The surface covered by this antibody Fv, on chloroplast 50S ribosomal protein L9, took in two helices, the loops leaving them and a few neighbouring strands. It offered hydrophobic side chains, loop backbone and charges of both signs.

Target sequence: MEIFRVFTTPLLLKEMKMEEERIEAEKKRVREEAQQLALIFETVGAFKVKRKGGKGKQIFGSVTAQDLVDIIKAQTQRDVDKRIVSVPEIRETGEYIAELKLHPEVTARVRLIVYAN

Starting binder: VH: DVQLQESGPSLVKPSQTLSLTCSVTGDSISIDDWSWIRKFPGNRLEYMGFVKISGSTSYNPSLKSRISITRDTSKNQYYLDLNSVTTEDTATYYCANGDFDYWGQGTLVTVSA VL: DIVLTQSPATLSVTPGNSVSLSCRASQSVSLLLHWYQQKSHESPRLLIKYANTRASGIPSRFSGSGSGTDFTLSINSVETEDFGMYFCQQKGRTLSTFGGGTKLEIK

In silico complex, binder last:
């Protein structure tokens, strides 16, 4: 195995350590921002979506990840990528739990209310 | 277009129960949490408690032995009962939803002999 | 209980000038801090939610900032309709509480 031999000065080593510390601080900051956002979404009483009612509890159409993204934007003015959103299959009115994977270590579980007139 | 309106007596005698009604129009009360808040003379606001979508309640510990919040989804109303009132319970009482987007007009209740 | 301390208690301002109102929490509330306006004989009106997000229909001259324990409501170019009481509120997983209020009055 060939290894590139690099002449490392004391100044270069200091700069490498400072860069590593900056990267770790950024990772911590991103995770903490996700935790704050999860707390906000979890303390909203419920995310509510109205659908046209059908027979009994049935609704016309479904509720998708994009619908939840739109509701979150409307209620909190925060943007969420729909690819991190998990919505259960919804064909009826009721209360559901959706998940937002805001960060690999942070998942928010949010209350979703589907209703009709 | 959700609207809330408090109703009930404006004068209550000490030791009696203060009972208020919040009438909600524009949406069903079954899809939100519903709160009671009061404002004392001198502009101090106190959160009294709420009833959750599930029907369970959460109360301010300072009121827990005296307060009851209930609802009637068929009338689209929820209620405050505050037992054993004193003059210190004189305040303007407000109903509000769980996120405090909607408030009633407030009703002044005076507790006086 | 989480205590919210608002300062100043009264703030006198000439219309057109800008002001800042302070709310300090006895322990961190993250971003779960909300601001209300209450004019005489009216119910409270939600201005700012989650520290920095204007509620629907609130003019852009109102803004909020801060996190944790220190929060500020800013009113840029105060208008005559802005005079009244301003309250902060924390709402998290525990009992919600309100600050003591700041009265904004005409100088």
């Amino acid at each position: 195995m060939e290894i590139f031999r690099v002449f490392t000065t004391p100044l270069l080593l200091k700069e490498m350590k400072m860069e590593e510390e900056r990267i770790e601080a950024e990772k911590k900051r991103v995770r903490e921002e996700a935790q704050q956002l999860a707390l906000i979404f979890e303390t909203v009483g419920a995310f509510k979506v109205k659908r046209k009612g059908g027979k009994g509890k049935q609704i016309f159409g479904s509720v998708t990840a994009q619908d939840l993204v739109d509701i979150i934007k409307a209620q909190t003015q925060r943007d969420v990528d729909k690819r991190i959103v998990s919505v259960p299959e919804i064909r009826e009115t009721g209360e559901y739990i959706a998940e937002l994977k805001l960060h690999p270590e942070v998942t928010a579980r949010v209350r979703l209310i589907v209703y009709a007139n | 277009d959700v609207q809330l309106q408090e109703s009930g007596p404006s004068l209550v005698k000490p030791s009696q129960t203060l009972s208020l009604t919040c009438s909600v129009t524009g949406d069903s009360i079954s899809i939100d949490d519903w709160s009671w808040i009061r404002k004392f003379p001198g502009n101090r606001l106190e959160y009294m408690g709420f009833v959750k979508i599930s029907g369970s309640t959460s109360y301010n510990p300072s009121l827990k032995s005296r307060i009851s919040i209930t609802r009637d989804t068929s009338k689209n109303q929820y209620y405050l009962d505050l037992n054993s009132v004193t003059t210190e319970d004189t305040a303007t009482y407000y109903c509000a939803n769980g996120d405090f987007d909607y408030w009633g007009q407030g009703t002044l209740v005076t507790v006086s002999a | 209980d989480i205590v919210l301390t608002q300062s100043p208690a009264t703030l006198s301002v000439t219309p057109g000038n800008s002001v800042s109102l302070s709310c300090r929490a006895s322990q961190s509330v993250s971003l779960l801090l909300h601001w209300y306006q209450q004019k005489s004989h009216e119910s409270p009106r939600l201005l700012i939610k989650y520290a920095n997000t204007r509620a629907s229909g609130i003019p852009s001259r109102f803004s909020g900032s801060g996190s944790g324990t220190d929060f500020t409501l800013s009113i840029n170019s105060v208008e005559t309709e802005d005079f009244g009481m301003y309250f902060c509120q924390q709402k998290g997983r525990t009992l919600s509480t309100f600050g003591g209020g700041t009265k904004l009055e005409i100088k």

The structures and binding outcomes described here came from computer prediction, not from experiment. Numbering runs sequentially along each chain. Binder residues are marked heavy or light, and all others are the target's. Each mutant was built on, and compared with, the template, meaning the best design so far.

The first mutant combined heavy I53E and light L31F. Heavy Ile53 had packed against Arg111 and Ile113, and light Leu31 against Ile40. From the prediction, one would expect it to bind far more weakly than the template. No reliable pose emerged. A charge beside Ile113 or a bulky ring beside Ile40 could each have been responsible.

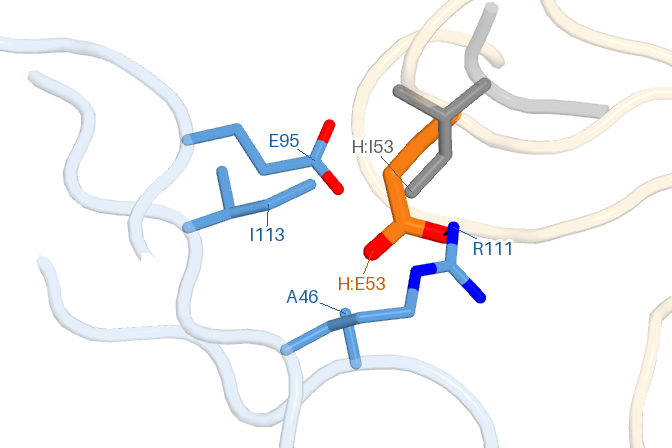
Heavy I53E near Glu95, Arg111 and Ile113, with the old side chain gray, the new one orange and target residues blue. The close-ups each come from a single predicted structure, whose polar contacts are dashed; the text counts only contacts that most of the models share.

Next came heavy D99Q with light L31Y. Heavy Asp99 had grazed Val44, Gly45 and Gln75, while light Leu31 lay on Ile40. This mutant was judged likely to bind far less avidly, and its placement was uncertain. Both aromatics at light 31 had now accompanied a loss, suggesting limited room, though neither was tested alone.

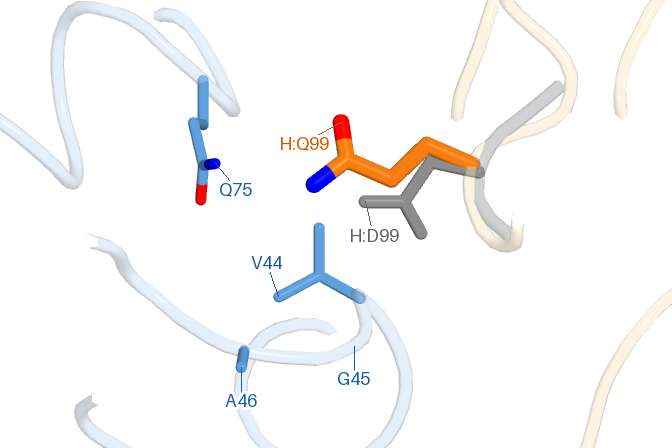
Heavy D99Q near Val44, Gly45, Ala46 and Gln75.

Heavy D27L and heavy D99T replaced two aspartates, the first brushing Tyr115 and the second Val44, Gly45 and Gln75. Here, predicted binding stayed about where it was. Heavy Leu27 found no steady partner, and heavy Thr99 skimmed Val44 and Gln75. Heavy Ile31 gained packing on Lys48 as heavy Ile53 left Arg111. Neither acid seemed essential in this pose.

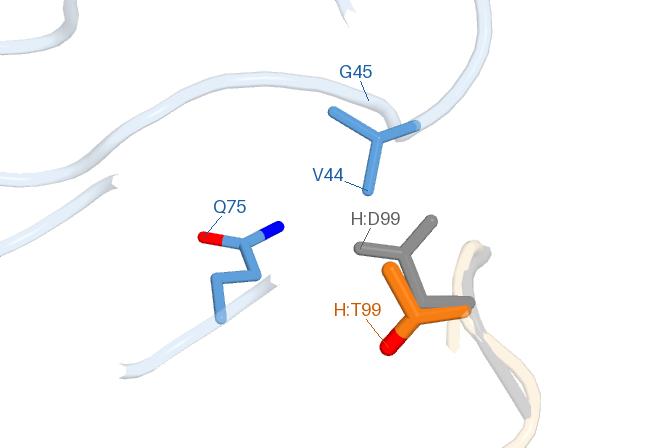
Heavy D99T beside Val44, Gly45 and Gln75.

Heavy I31V was paired with light N52P. Heavy Ile31 had packed on Ile113 and Tyr115 and made a backbone hydrogen bond to Lys48; light Asn52 only just reached Arg78. The modelled grip was looser than before, with no dependable pose. Valine may have covered the strands less well, or proline may have strained its loop.

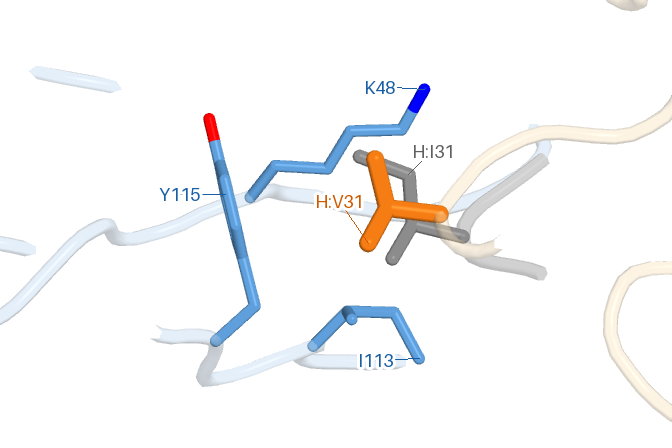
Heavy I31V beside Lys48, Ile113 and Tyr115.

Heavy D33E lengthened an acid salt-bridged to Arg111, and light K49S shortened a framework residue hydrogen-bonded to the Gln75 backbone. Together they were predicted to leave the binder about equally potent. Heavy Glu33 kept the bridge, while light Ser49 made no lasting contact. Arg111 apparently accepted either acid, and the lysine's bond seemed dispensable.

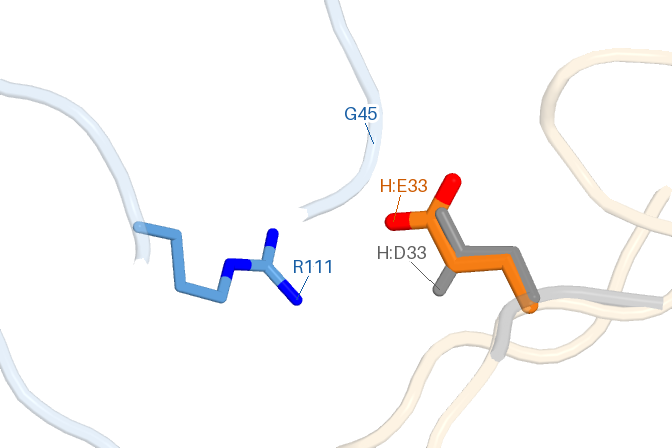
Heavy D33E near Gly45 and Arg111.

Light T53Q and light G92E followed. Light Thr53 had rested on Gln77, and light Gly92 had brushed Thr43. The calculation led one to expect far weaker binding than the template's, and gave no trustworthy pose. Either longer side chain might have crowded its neighbours.

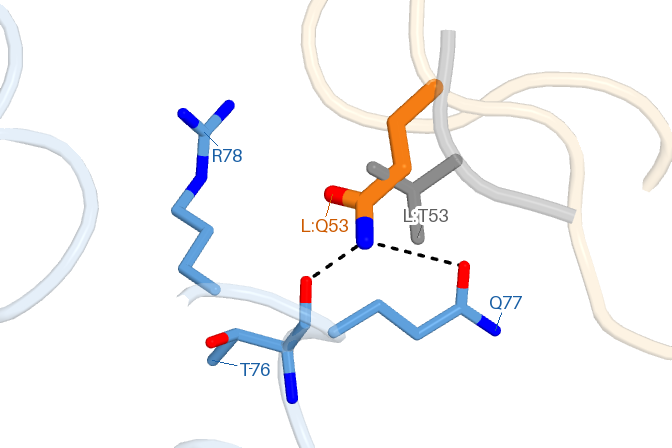
Light T53Q beside Thr76, Gln77 and Arg78.

Heavy D27A and light G92Q altered two marginal contacts, with Tyr115 and Thr43 respectively. The mutant was rated likely to bind much less avidly and could not be placed with confidence. Since heavy 27 had already given up its charge without evident cost, suspicion fell on the long side chain at light 92.

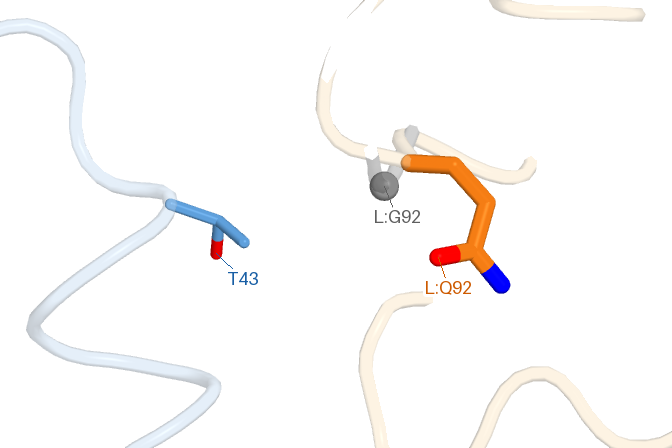
Light G92Q near Thr43, with the mutant laid onto the template's pose.

Heavy I31Q changed the residue touching Lys48, Ile113 and Tyr115, while light R93T removed an arginine that packed on Leu39 and salt-bridged Glu42. Predicted binding got much worse, and the pose was unresolved. The pair probably gave up hydrophobic packing and a charge pair at once.

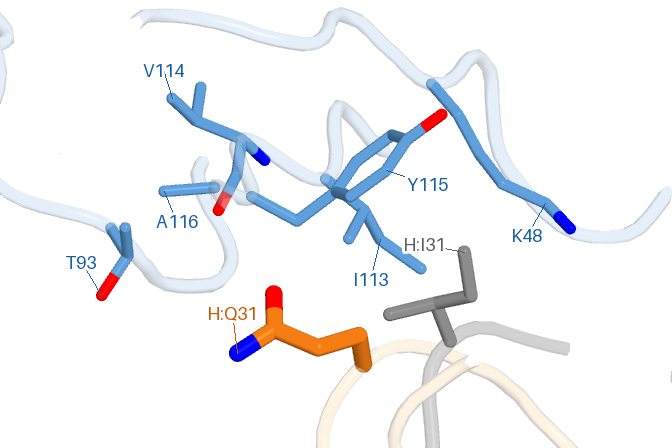
Heavy I31Q near Lys48, Ile113 and Tyr115.

Heavy I31L and heavy D33K shared one loop, where the old residues had met Lys48, Ile113 and Tyr115, and Arg111, respectively. The computed grip was far looser, without a credible pose. A lysine facing Arg111 would turn attraction into repulsion, although leucine's different branching may also have mattered.

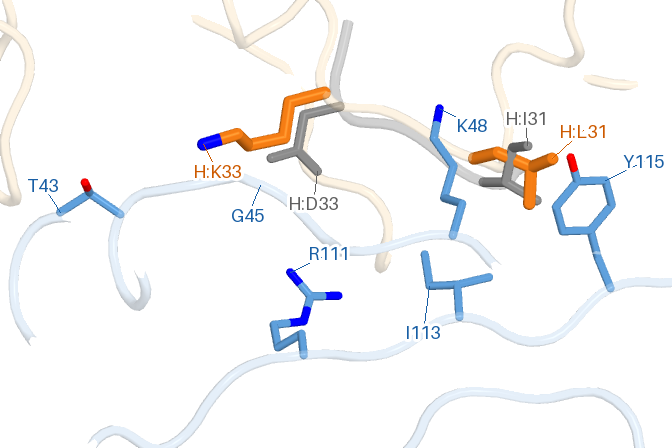
Heavy I31L and heavy D33K near Lys48, Arg111, Ile113 and Tyr115.

Heavy D32V replaced the salt-bridge partner of Lys48, and light N52S trimmed a residue at the fringe of Arg78. In the model, these rendered the binder less potent. Heavy Val32 merely grazed Lys48, light Ser52 had no steady contact, and heavy Ile53 came away from Arg111 and Ile113. The missing charge pair plausibly loosened the hold on the strands.

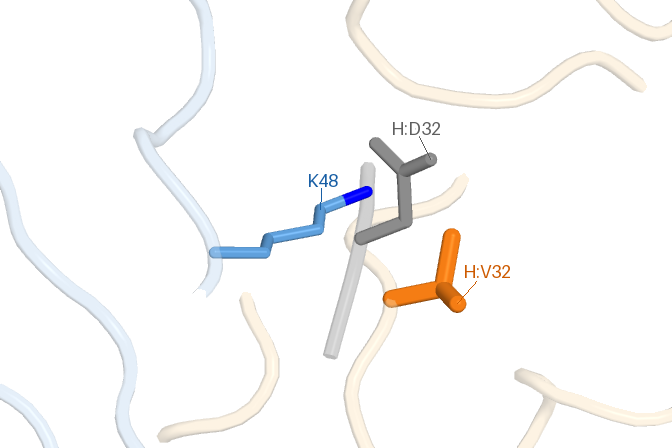
Heavy D32V beside Lys48.

Light L31I and light G92D changed the residues lying on Ile40 and brushing Thr43. One would expect, from the prediction, about the same binding as the template. Light Ile31 reached both Gln36 and Ile40, and light Asp92 still only skimmed Thr43, so glycine was not obligatory there. Heavy Ile31 gained packing on Lys48, light Arg93 packing on Thr43, and light Lys49 a hydrogen bond to Gln77. Those gains perhaps offset the loss of the bridges to Arg111 and Glu42 and of light Leu32's packing on Ile40.

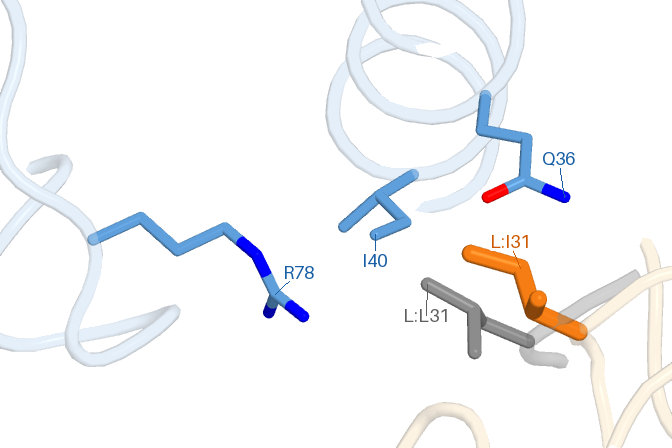
Light L31I near Gln36, Ile40 and Arg78.

Heavy D99N came with light L31V. The aspartate had lightly touched Val44, Gly45 and Gln75, and the leucine had packed on Ile40. This mutant was predicted to bind more avidly, and it became the template. Heavy Asn99 packed on Val44 and hydrogen-bonded to its backbone, while light Val31 spanned Gln36 and Ile40; heavy Ile53 lost Arg111. An amide able to donate a hydrogen bond and a compact branched side chain could both have helped.

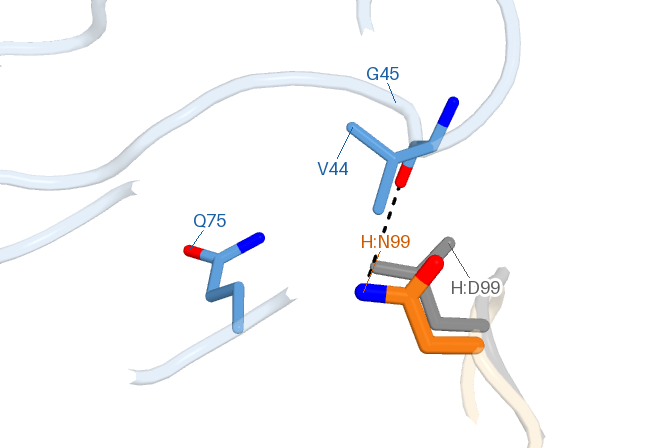
Heavy D99N beside Val44, Gly45 and Gln75.

On this template, light N52S and light R93S replaced a faint contact with Arg78 and the salt bridge to Glu42. Modelled binding got far worse. Neither serine held the target, and light Lys91 lost a hydrogen bond to the Thr43 backbone, although light Tyr50 gained packing on Val44. The arginine was the likelier loss, but light N52S had appeared in a weaker mutant before and could not be cleared.

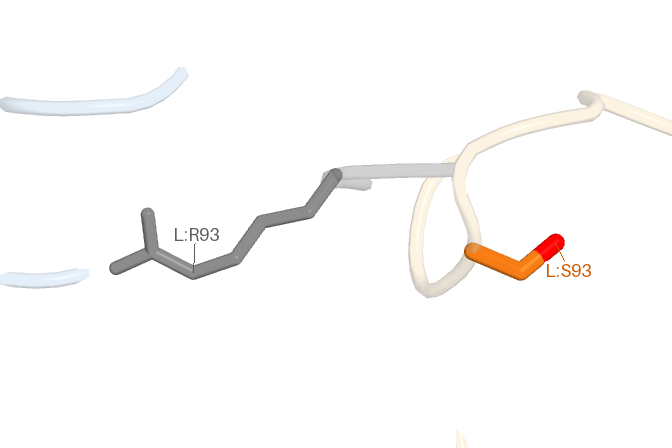
Light R93S, with the old binder laid onto the new pose and no target residue near enough to draw.

Light L32E and light Y50I both altered residues packed on Ile40, with the leucine also covering Leu39. The predicted grip was much looser than before, and no convincing pose was found. Burying a carboxylate on a hydrophobic helix face was probably costly, as was, perhaps, removing the broad tyrosine ring.

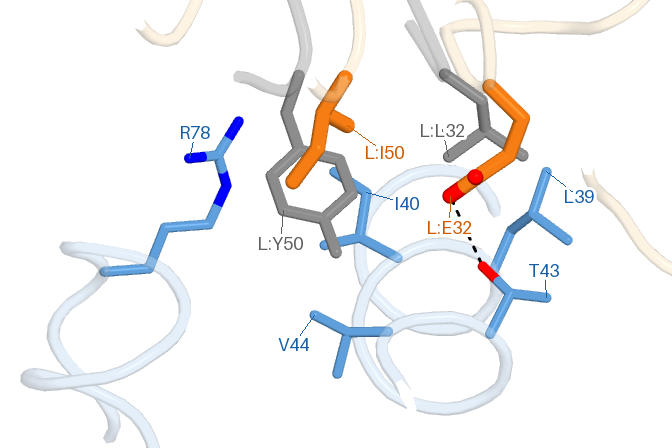
Light L32E and light Y50I near Leu39, Ile40, Thr43 and Val44.

Heavy D27E extended a residue that grazed Tyr115, and light V31A shortened the one spanning Gln36 and Ile40. The pair was computed to make the binder less potent. Heavy Glu27 formed a salt bridge with Lys48, but light Ala31 retained only Gln36. The new bridge apparently could not repay the lost packing on Ile40.

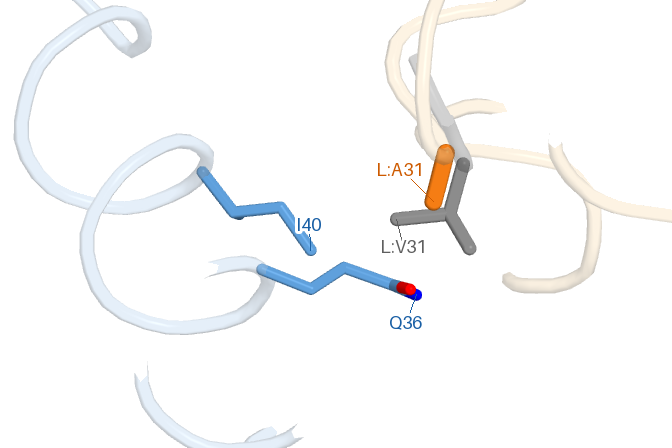
Light V31A beside Gln36 and Ile40.

Light S30Y and light L32F introduced aromatics where the serine had skimmed Gln36 and Leu39 and the leucine had packed on Leu39 and Ile40. The modelling led one to expect far weaker binding, with no settled pose. Two rings may have been more than the space along the helix allowed.

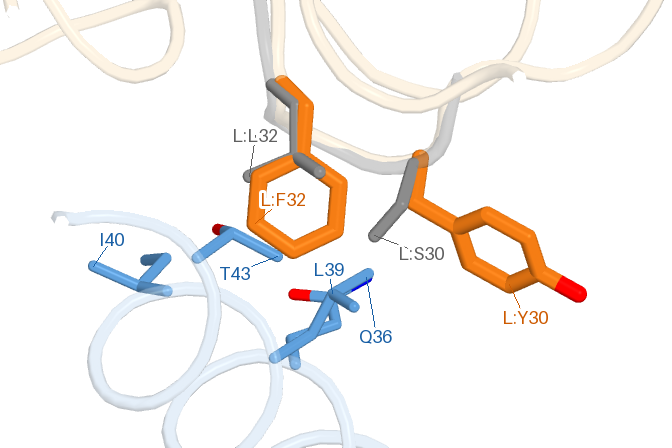
Light S30Y and light L32F near Gln36, Leu39, Ile40 and Thr43, with the mutant laid onto the template's pose.

Heavy G98R was combined with heavy N99D, which restored the original aspartate. Heavy Gly98 had made no steady contact, while heavy Asn99 had packed on Val44 and bonded to its backbone. The mutant was predicted to bind more avidly than the template and replaced it. Heavy Asp99 now hydrogen-bonded to the backbone of Gly45 and Ala46. Heavy Ile53 gained packing on Glu95, light Lys49 on Gln77, and light Tyr50 on Thr76. Heavy Arg98 itself sat near the like-charged Arg111, which does not explain a gain; it may instead have reshaped its loop.

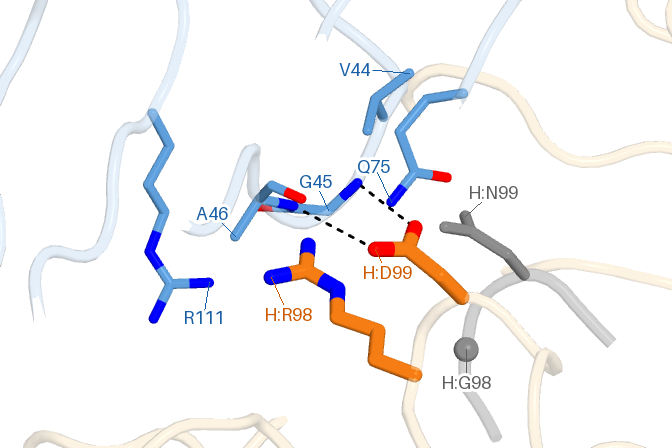
Heavy G98R and heavy N99D near Val44, Gly45, Ala46, Gln75 and Arg111.

That mutant was the best design overall, differing from the start only by light L31V and heavy G98R. It was predicted to bind far better than the starting binder, with moderate confidence in its interface.

Final binder: VH: DVQLQESGPSLVKPSQTLSLTCSVTGDSISIDDWSWIRKFPGNRLEYMGFVKISGSTSYNPSLKSRISITRDTSKNQYYLDLNSVTTEDTATYYCANRDFDYWGQGTLVTVSA VL: DIVLTQSPATLSVTPGNSVSLSCRASQSVSVLLHWYQQKSHESPRLLIKYANTRASGIPSRFSGSGSGTDFTLSINSVETEDFGMYFCQQKGRTLSTFGGGTKLEIK

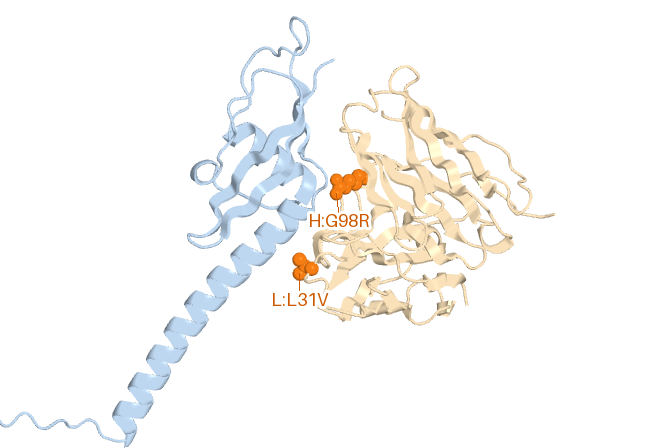
The final complex, with the target pale blue, the binder pale orange and side chains that differ from the start as orange spheres.

Because substitutions always came in pairs, the lessons for single positions remained inferences. On the helix bearing Leu39 and Ile40, the predictions favored modest hydrophobic side chains, valine at light 31 and leucine at light 32, supported by light Tyr50, with light Arg93 reaching Glu42. On the strands, they favored isoleucines at heavy 31 and 53 against Tyr115 and Ile113, and acids at heavy 32 and 33 opposite Lys48 and Arg111. Between these patches, the backbone from Val44 to Ala46 suited a short hydrogen-bonding side chain at heavy 99, best of all aspartate with arginine at heavy 98.

The predictions disfavored aromatics at light 30 to 32, alanine at light 31, glutamate or glutamine at light 92, acids replacing the hydrophobic contacts, lysine at heavy 33, and giving up heavy Ile31, heavy Asp32 or light Arg93.